Computed notebook for a minibinder against a GrpB family protein

The target was a GrpB family protein from Ktedonobacterales, and the chain modelled may be one domain of it. The binder was a minibinder of 64 residues. All structures and outcomes below are computed: each effect is read from a structure prediction model's interface score, and no experiment has confirmed any of them.

Target sequence: MITIVPYDTDWPEQFMLVARPLRAALGDLALRIDHIGSTSVPDLAAKDIIDVQITVADFACTPQLVTLLGTLGYTQAPGIVSDHVPPLYEGPATDWEKRYFRQPADLRPMHLHVRA

Starting binder sequence: MSELEYLKKAAELLKKLAEENKNKPIKAKISLNGKKYLLYITKDDEGKPVVKIKYEGFIFPIYI

The predicted pose of the binder on its target:
Amino acid sequence: MITIVPYDTDWPEQFMLVARPLRAALGDLALRIDHIGSTSVPDLAAKDIIDVQITVADFACTPQLVTLLGTLGYTQAPGIVSDHVPPLYEGPATDWEKRYFRQPADLRPMHLHVRA
Amino acid sequence: MSELEYLKKAAELLKKLAEENKNKPIKAKISLNGKKYLLYITKDDEGKPVVKIKYEGFIFPIYI
Repeated sequence: MITIVPYDTDWPEQFMLVARPLRAALGDLALRIDHIGSTSVPDLAAKDIIDVQITVADFACTPQLVTLLGTLGYTQAPGIVSDHVPPLYEGPATDWEKRYFRQPADLRPMHLHVRA
Repeated sequence: MSELEYLKKAAELLKKLAEENKNKPIKAKISLNGKKYLLYITKDDEGKPVVKIKYEGFIFPIYI
């Protein structure tokens, strides 16, 4: 489904429903678990997709992430390792490295991004 | 002062105002050098605030 819909006031709660199992599985490995993307912008019409960002200390923990997220059914998409650098960003492009995980088929539409 | 430094100062002010207005999201539209930015606040899964900037199709955080 690629249809733009009006902002759904339930999206913050839907983020939390996804985030709680992630926090339980990752514990302190996840420094933050944030709602990002267009559904995180209040009053903005968007595609009904919850984008989640997990912040970790560095990517040395990627094997641990694969194992722990795997217990929840997430799988790494190995060809996705960076984002586009935002237009205002003045630091190194390597700050926009990421790991990307696909959700299990039984979850709502979402994207899982891991950054350091 | 660069655009980023100005936006960081605006984000600090927005966060301060949001702490005074806990019951609703606070956002600000900023025009700078012909560019339009939207600043808004979200919270992580533990309730820690982060200010975000939307510019064009990009959204990125400012951690302050």

In its modelled pose, the starting design lay against the target mainly through its strands and the loops beside them. Three binder acids faced basic target residues: Asp44 paired with Arg32, while Asp45 and Glu46 paired with Arg23. Asp45 also hydrogen-bonded to the backbone of Ile33. Binder Lys27 formed a salt bridge with target Asp43, and Tyr40 packed on Ser40, Val41 and Pro42 with a hydrogen bond to Ser40. Elsewhere, Tyr37, Tyr55, Phe58 and Phe60 covered the target's Pro86, Pro87 and Leu88. This design was the first template.

The first round combined p.Glu3Asp in the helix, p.Asp44Ala in strand 2 and p.Phe58Leu in strand 4. Predicted binding was greatly reduced, and the template stayed as it was. Asp44 had held a salt bridge with target Arg32, Phe58 had packed on Pro87, and Glu3 had made only slight contact with Leu88. The altered complex had no reliable modelled pose, so its new contacts cannot be read. Alanine has no charge to offer Arg32, which may have contributed, but the three edits were not separated.

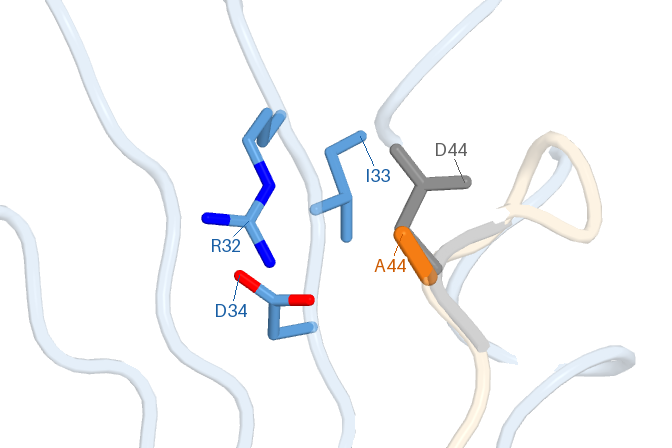
Close-up of p.Asp44Ala, with the old side chain in gray, the new one in orange and target residues Arg32, Ile33 and Asp34 in blue. In every panel, a dashed line is a polar contact in that particular model; the text goes by what most predictions agree on, which may be fewer bonds.

The next round brought p.Asp45Phe and p.Glu46Tyr, both in the loop after strand 2, together with p.Tyr55Trp in strand 3. Predicted affinity fell, and none of the edits was kept. In the template, Asp45 and Glu46 both formed salt bridges with target Arg23, Asp45 also bonded to the backbone of Ile33, and Tyr55 packed on Pro87. The model did not settle on a dependable arrangement for the variant. Replacing two acids with uncharged rings probably cost the pairing with Arg23, though the change at Tyr55 could also have mattered.

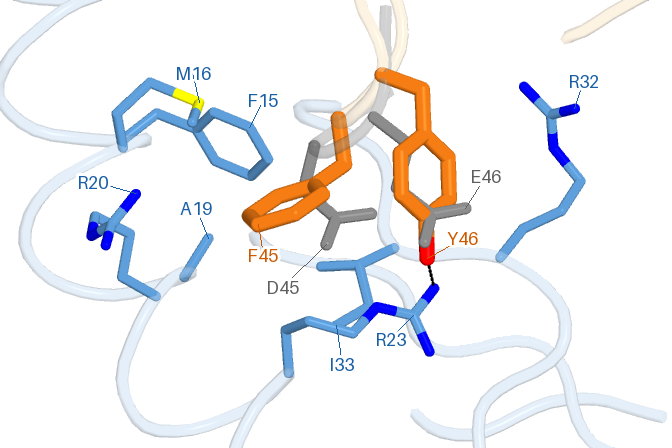
Close-up of p.Asp45Phe and p.Glu46Tyr near target residues Arg23, Arg32 and Ile33.

Then came p.Tyr37Trp and p.Asp44Tyr in strand 2, with p.Tyr55Leu in strand 3. This set was expected to hurt badly, and the template was unchanged. Tyr37 had packed on target Leu88, Asp44 had paired with Arg32, and Tyr55 had rested on Pro87. With no trustworthy pose for the variant, the losses cannot be traced to one position. One plausible factor is that tyrosine, being neutral, could not replace the acid's salt bridge.

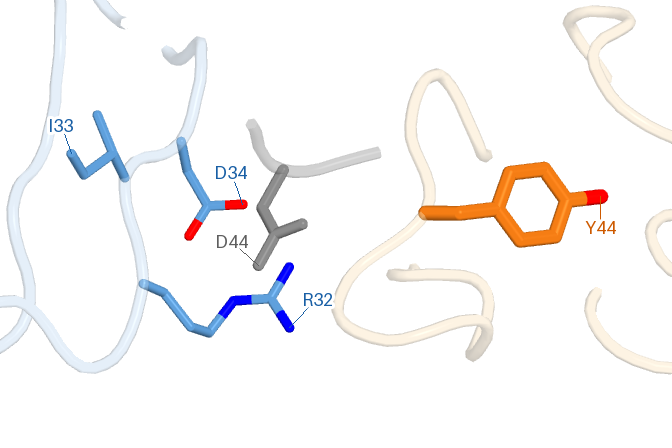
Close-up of p.Asp44Tyr, laid onto the earlier design's pose, with target residues Arg32, Ile33 and Asp34.

The following round joined p.Leu4Met in the helix, p.Val50Ile in strand 3 and p.Phe60Trp in strand 4. Predicted binding improved, and all three edits entered the template. Met4 now packed on target Glu90, and Ile50 on Arg32, where the earlier side chains had made only light contact. Trp60 kept the packing on Pro86 and Leu88 and added Trp96, perhaps because its larger aromatic surface reached further. There were costs too: Tyr63 lost its contacts with Arg32 and Gln53. The gain belongs to the set, not to any single edit.

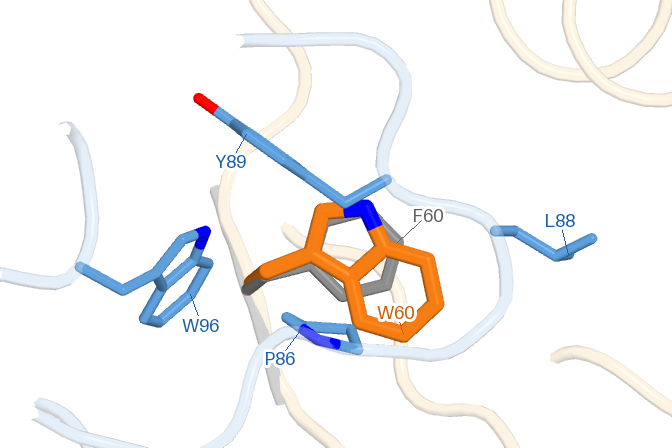
Close-up of p.Phe60Trp with target residues Pro86, Leu88, Tyr89 and Trp96.

On that template, the round paired p.Pro25Ile, in the loop before strand 1, with p.Ile50Val in strand 3 and p.Phe58Tyr in strand 4. Predicted affinity rose again; the three edits were carried forward, returning position 50 to valine. Pro25 had packed on target Pro42, but Ile25 had no steady contact. Val50 touched Arg32 and Asp34 only lightly. Tyr58 kept Pro86 and Pro87 while giving up His84 and Val85. Since contacts were mostly lost, they do not explain the improvement.

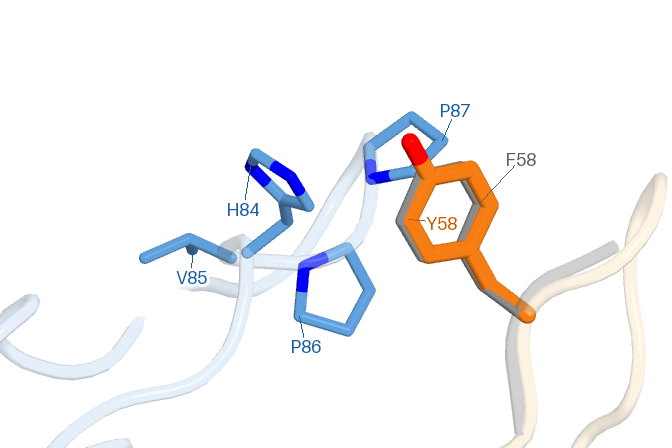
Close-up of p.Phe58Tyr with target residues His84, Val85, Pro86 and Pro87.

Another round tested p.Tyr40Ile and p.Asp44Trp in strand 2 with p.Tyr58Leu in strand 4. Predicted binding dropped sharply, so the template did not change. Tyr40 had packed on target Ser40, Val41 and Pro42 and hydrogen-bonded to Ser40; Asp44 had paired with Arg32; Tyr58 had covered Pro86 and Pro87. The variant's pose was too uncertain to interpret. Isoleucine has no polar group for Ser40, a likely loss, but it was only one of three changes.

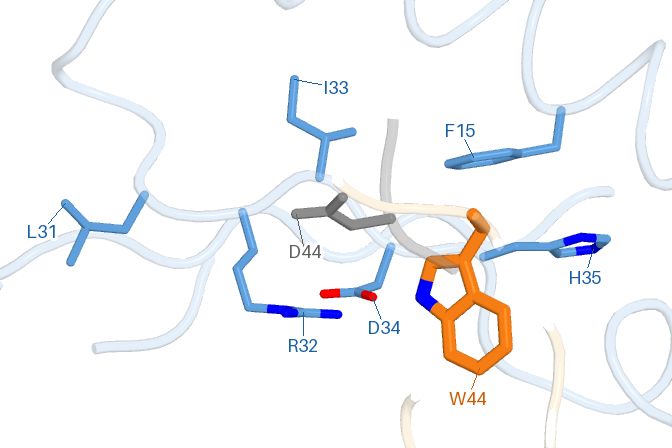
Close-up of p.Asp44Trp, laid onto the earlier design's pose, with target residues including Arg32, Ile33 and Asp34.

With p.Glu46Tyr in the loop, p.Val50Tyr in strand 3 and p.Tyr58Val in strand 4, predicted affinity fell steeply and the edits were dropped. Glu46 had formed a salt bridge with target Arg23, Val50 had lightly touched Arg32 and Asp34, and Tyr58 had packed on the two prolines. No confident complex emerged for comparison. Valine offers much less surface than tyrosine, which may have weakened the cover over Pro86 and Pro87.

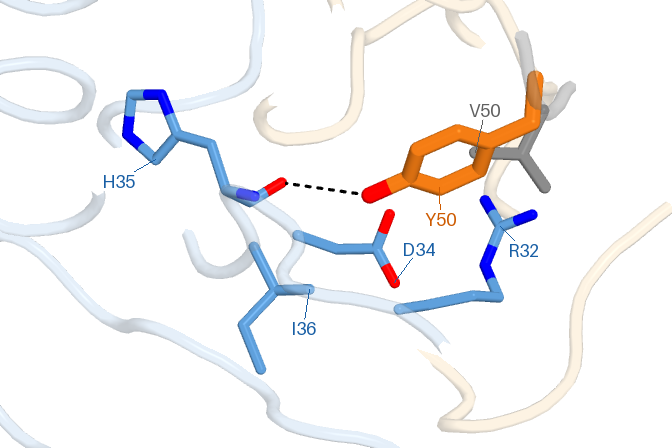
Close-up of p.Val50Tyr with target residues Arg32, Asp34, His35 and Ile36.

The next set was p.Glu46Leu in the loop, p.Val50Asn in strand 3 and p.Trp60Lys in strand 4. It was expected to hurt severely, and the template remained in place. Here the new contacts could be read. Leu46 still packed on target Arg23 but had lost the salt bridge. Asn50 packed on Arg32, and Lys60 kept Trp96 while losing Pro86 and Tyr89. Lys52 gained a salt bridge with Asp34, yet Met4, Tyr37 and Tyr40 each lost packing. The lost charge pair and aromatic surface together may outweigh the gains.

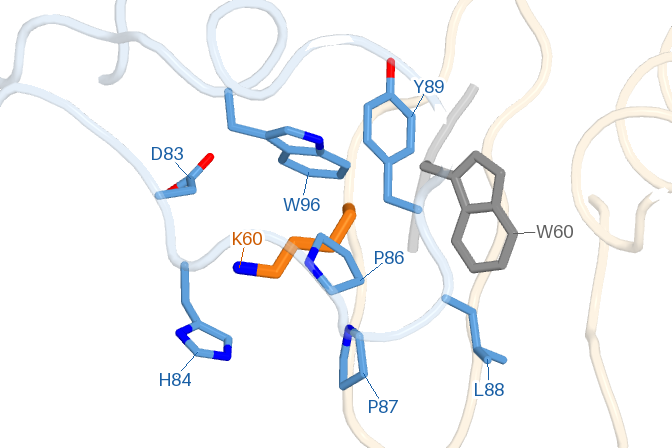
Close-up of p.Trp60Lys with target residues including Pro86, Tyr89 and Trp96.

Three more edits followed: p.Asp44Glu in strand 2, p.Asp45Leu in the loop and p.Tyr58Glu in strand 4. Predicted binding was much reduced, leaving the template as before. Asp44 had paired with target Arg32, Asp45 with Arg23 and the Ile33 backbone, and Tyr58 had packed on Pro86 and Pro87. The variant's pose could not be relied on. Glu44 preserved the negative charge, so loss of charge there cannot be the reason; leucine at 45, however, could neither pair with Arg23 nor hydrogen-bond through its side chain.

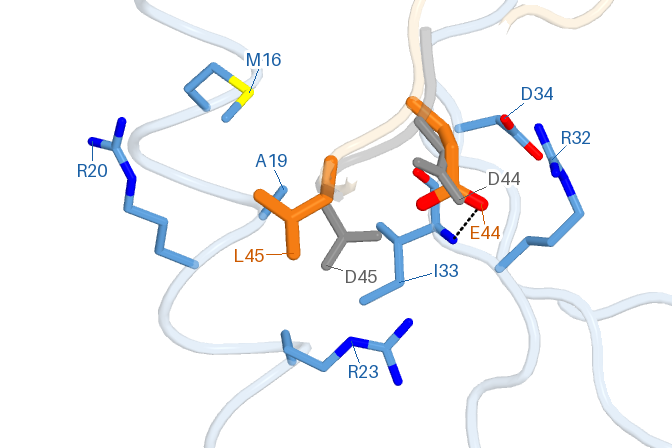
Close-up of p.Asp45Leu and p.Asp44Glu with target residues including Arg23, Arg32 and Ile33.

A round of p.Met4Glu in the helix, p.Lys27Gln in strand 1 and p.Ile59Leu in strand 4 came next. Predicted affinity fell by a large margin, and nothing was carried forward. Met4 had packed on target Glu90, Lys27 had bridged to Asp43, and Ile59 had packed on Gly37. The model gave no firm pose for the altered design. A likely contributor was charge: Glu4 would bring an acid towards Glu90, while Gln27 could not form a salt bridge with Asp43.

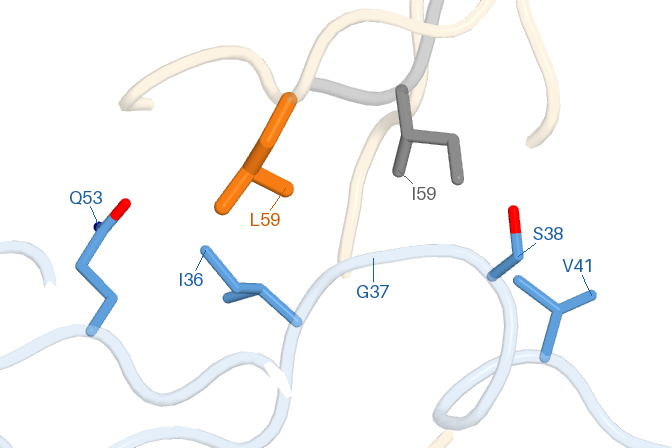
Close-up of p.Ile59Leu with target residues including Ile36, Gly37 and Val41.

The edits then moved to p.Asn23Gly in a loop, p.Ser31Asn in strand 1 and p.Gly47Asp in strand 3. Predicted binding was strongly reduced, and the template was retained. None of these positions had a steady target contact before or after. Nearby, Glu46 lost its packing on target Arg23, and Asp44 came close to Asp34, which carries the same charge. That repulsion may have played a part, but the contacts do not fully account for so large a drop.

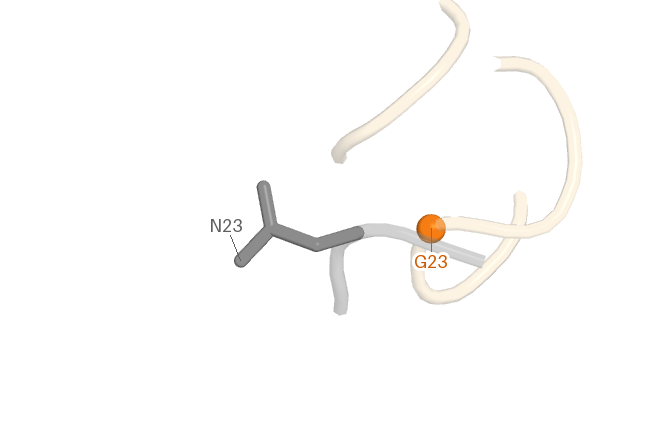
Close-up of p.Asn23Gly, with no target residue close enough to be drawn.

A milder-looking set held p.Glu3Gln in the helix, p.Lys27Arg in strand 1 and p.Tyr40Phe in strand 2. Predicted binding was reduced, and the template kept its original residues. Arg27 maintained the salt bridge with target Asp43. Phe40 still packed on Val41 and Pro42 but lost both its packing and its hydrogen bond with Ser40, and Ile26 no longer packed on Pro42. The missing hydroxyl at position 40 is a reasonable partial explanation.

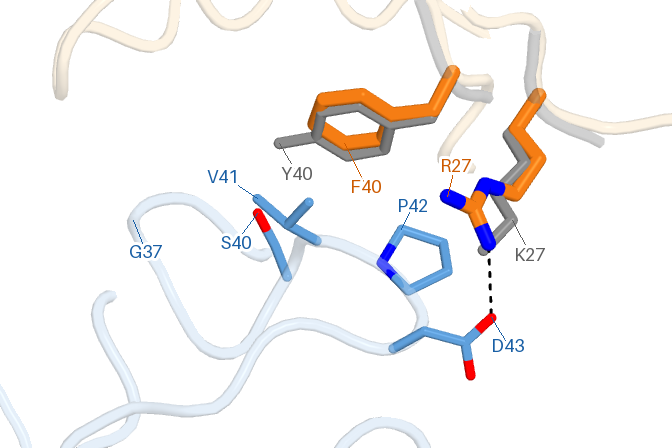
Close-up of p.Tyr40Phe and p.Lys27Arg with target residues including Ser40, Val41, Pro42 and Asp43.

Position 40 returned in p.Tyr40Arg, alongside p.Tyr58Phe and p.Trp60Leu, both in strand 4. The combination was expected to hurt greatly, and the template stood. Tyr40 had contacted target Ser40, Val41 and Pro42, Tyr58 had covered Pro86 and Pro87, and Trp60 had packed on Pro86, Tyr89 and Trp96. The resulting pose was unclear. Leucine lacks tryptophan's broad aromatic surface, which may have weakened that last patch.

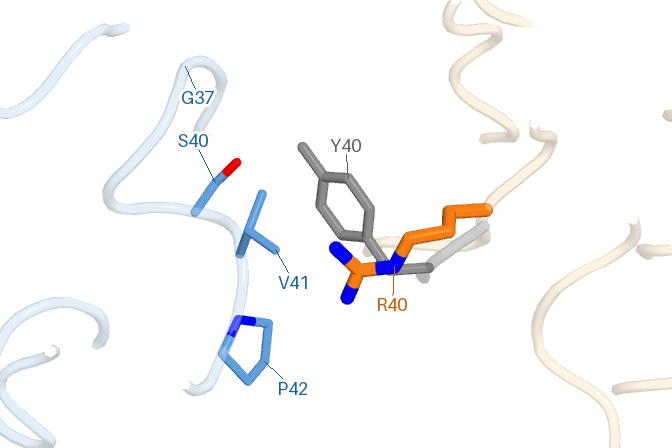
Close-up of p.Tyr40Arg with target residues Gly37, Ser40, Val41 and Pro42.

The next round contained p.Thr42Gln in strand 2, p.Glu46Ala in the loop and p.Lys48Leu in strand 3. Predicted affinity declined sharply, and all three were left out. Thr42 had only grazed target His35 and Ser40, while Glu46 had paired with Arg23. Lys48 had used its backbone, not its side chain, to hydrogen-bond to Arg32. No dependable pose showed what replaced these contacts. Alanine's lack of charge opposite Arg23 was one probable cost.

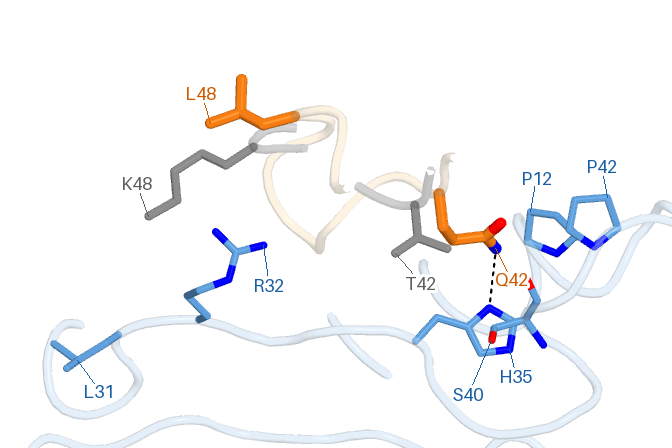
Close-up of p.Thr42Gln and p.Lys48Leu with target residues including Arg32, His35 and Ser40.

Then p.Ala28Ile in strand 1, p.Lys52Gln in strand 3 and p.Pro61Ile in strand 4 were combined. Predicted binding improved, and all three edits joined the template. Gln52 kept the side-chain hydrogen bond to the backbone of target His35, a role its polar group can fill without a charge. Ile61 lightly touched Asp34, Ile36 and Gln53, whereas Ile28 had no steady contact. Elsewhere, Ser2 gained a hydrogen bond to Glu90 and Ile59 packed on Ser38, while Trp60 lost Tyr89. The source of the gain within the set remains open.

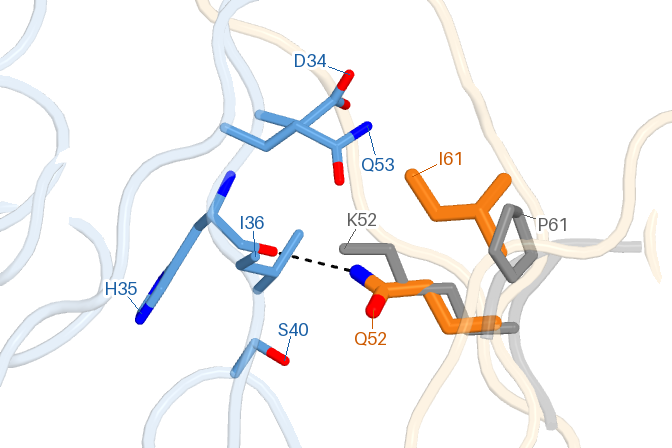
Close-up of p.Lys52Gln and p.Pro61Ile with target residues including Asp34, His35, Ile36 and Gln53.

The round after that used p.Ile53Val in strand 3, p.Trp60Phe in strand 4 and p.Ile64Leu in the closing loop. Predicted affinity fell heavily, and the template was not altered. Positions 53 and 64 had no steady target contact in either version. Trp60 had packed on target Pro86 and Trp96, but Phe60 kept only a faint touch on Trp96. The smaller ring may explain part of the drop, though the other two edits cannot be excluded.

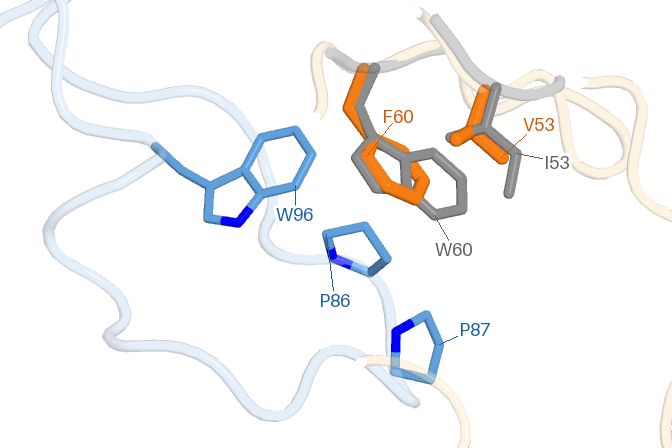
Close-up of p.Trp60Phe and p.Ile53Val with target residues Pro86, Pro87 and Trp96.

That left the template from the round with p.Ala28Ile, p.Lys52Gln and p.Pro61Ile as the best overall. Its predicted binding was far better than the starting design's, and its modelled interface was confident.

Final binder sequence: MSEMEYLKKAAELLKKLAEENKNKIIKIKISLNGKKYLLYITKDDEGKPVVQIKYEGYIWIIYI

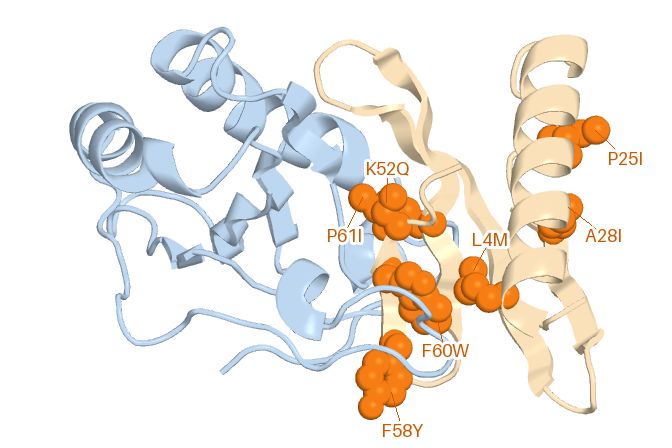
The whole final complex, with the target in pale blue, the binder in pale orange and the side chains that differ from the start as orange spheres.

Taken together, the predictions favor a binder that matches three kinds of surface on this target. Arg23 and Arg32 call for acids: Asp44, Asp45 and Glu46 carried that pairing, and every round that changed any of them lost predicted binding. Even Glu44, which kept the charge, sat in a failing set, so aspartate is the safer choice there. Asp43 suits a basic partner at binder position 27. Arginine preserved the salt bridge, although its round still scored lower, and glutamine appeared in a much poorer one.

The patch around Pro86, Pro87, Leu88 and Trp96 favors broad aromatic side chains, with Tyr37, Tyr55, Tyr58 and Trp60 in the final design. Lysine, leucine and phenylalanine at position 60 all came in weaker sets. Tyr40 suits the stretch from Ser40 to Pro42 because it combines a ring with a hydroxyl. Position 52 needs a polar side chain that can reach the His35 backbone, and both lysine and glutamine did so. At position 4, methionine is favored over glutamate, which would face Glu90.

What to avoid, on these predictions, is removing the acids opposite the arginines, shrinking the aromatic cover or placing an acid near Glu90. Residues without direct contacts also deserve caution, since sets containing them moved predicted binding both ways. Because every round changed three positions at once, these are leanings for each site, not isolated effects.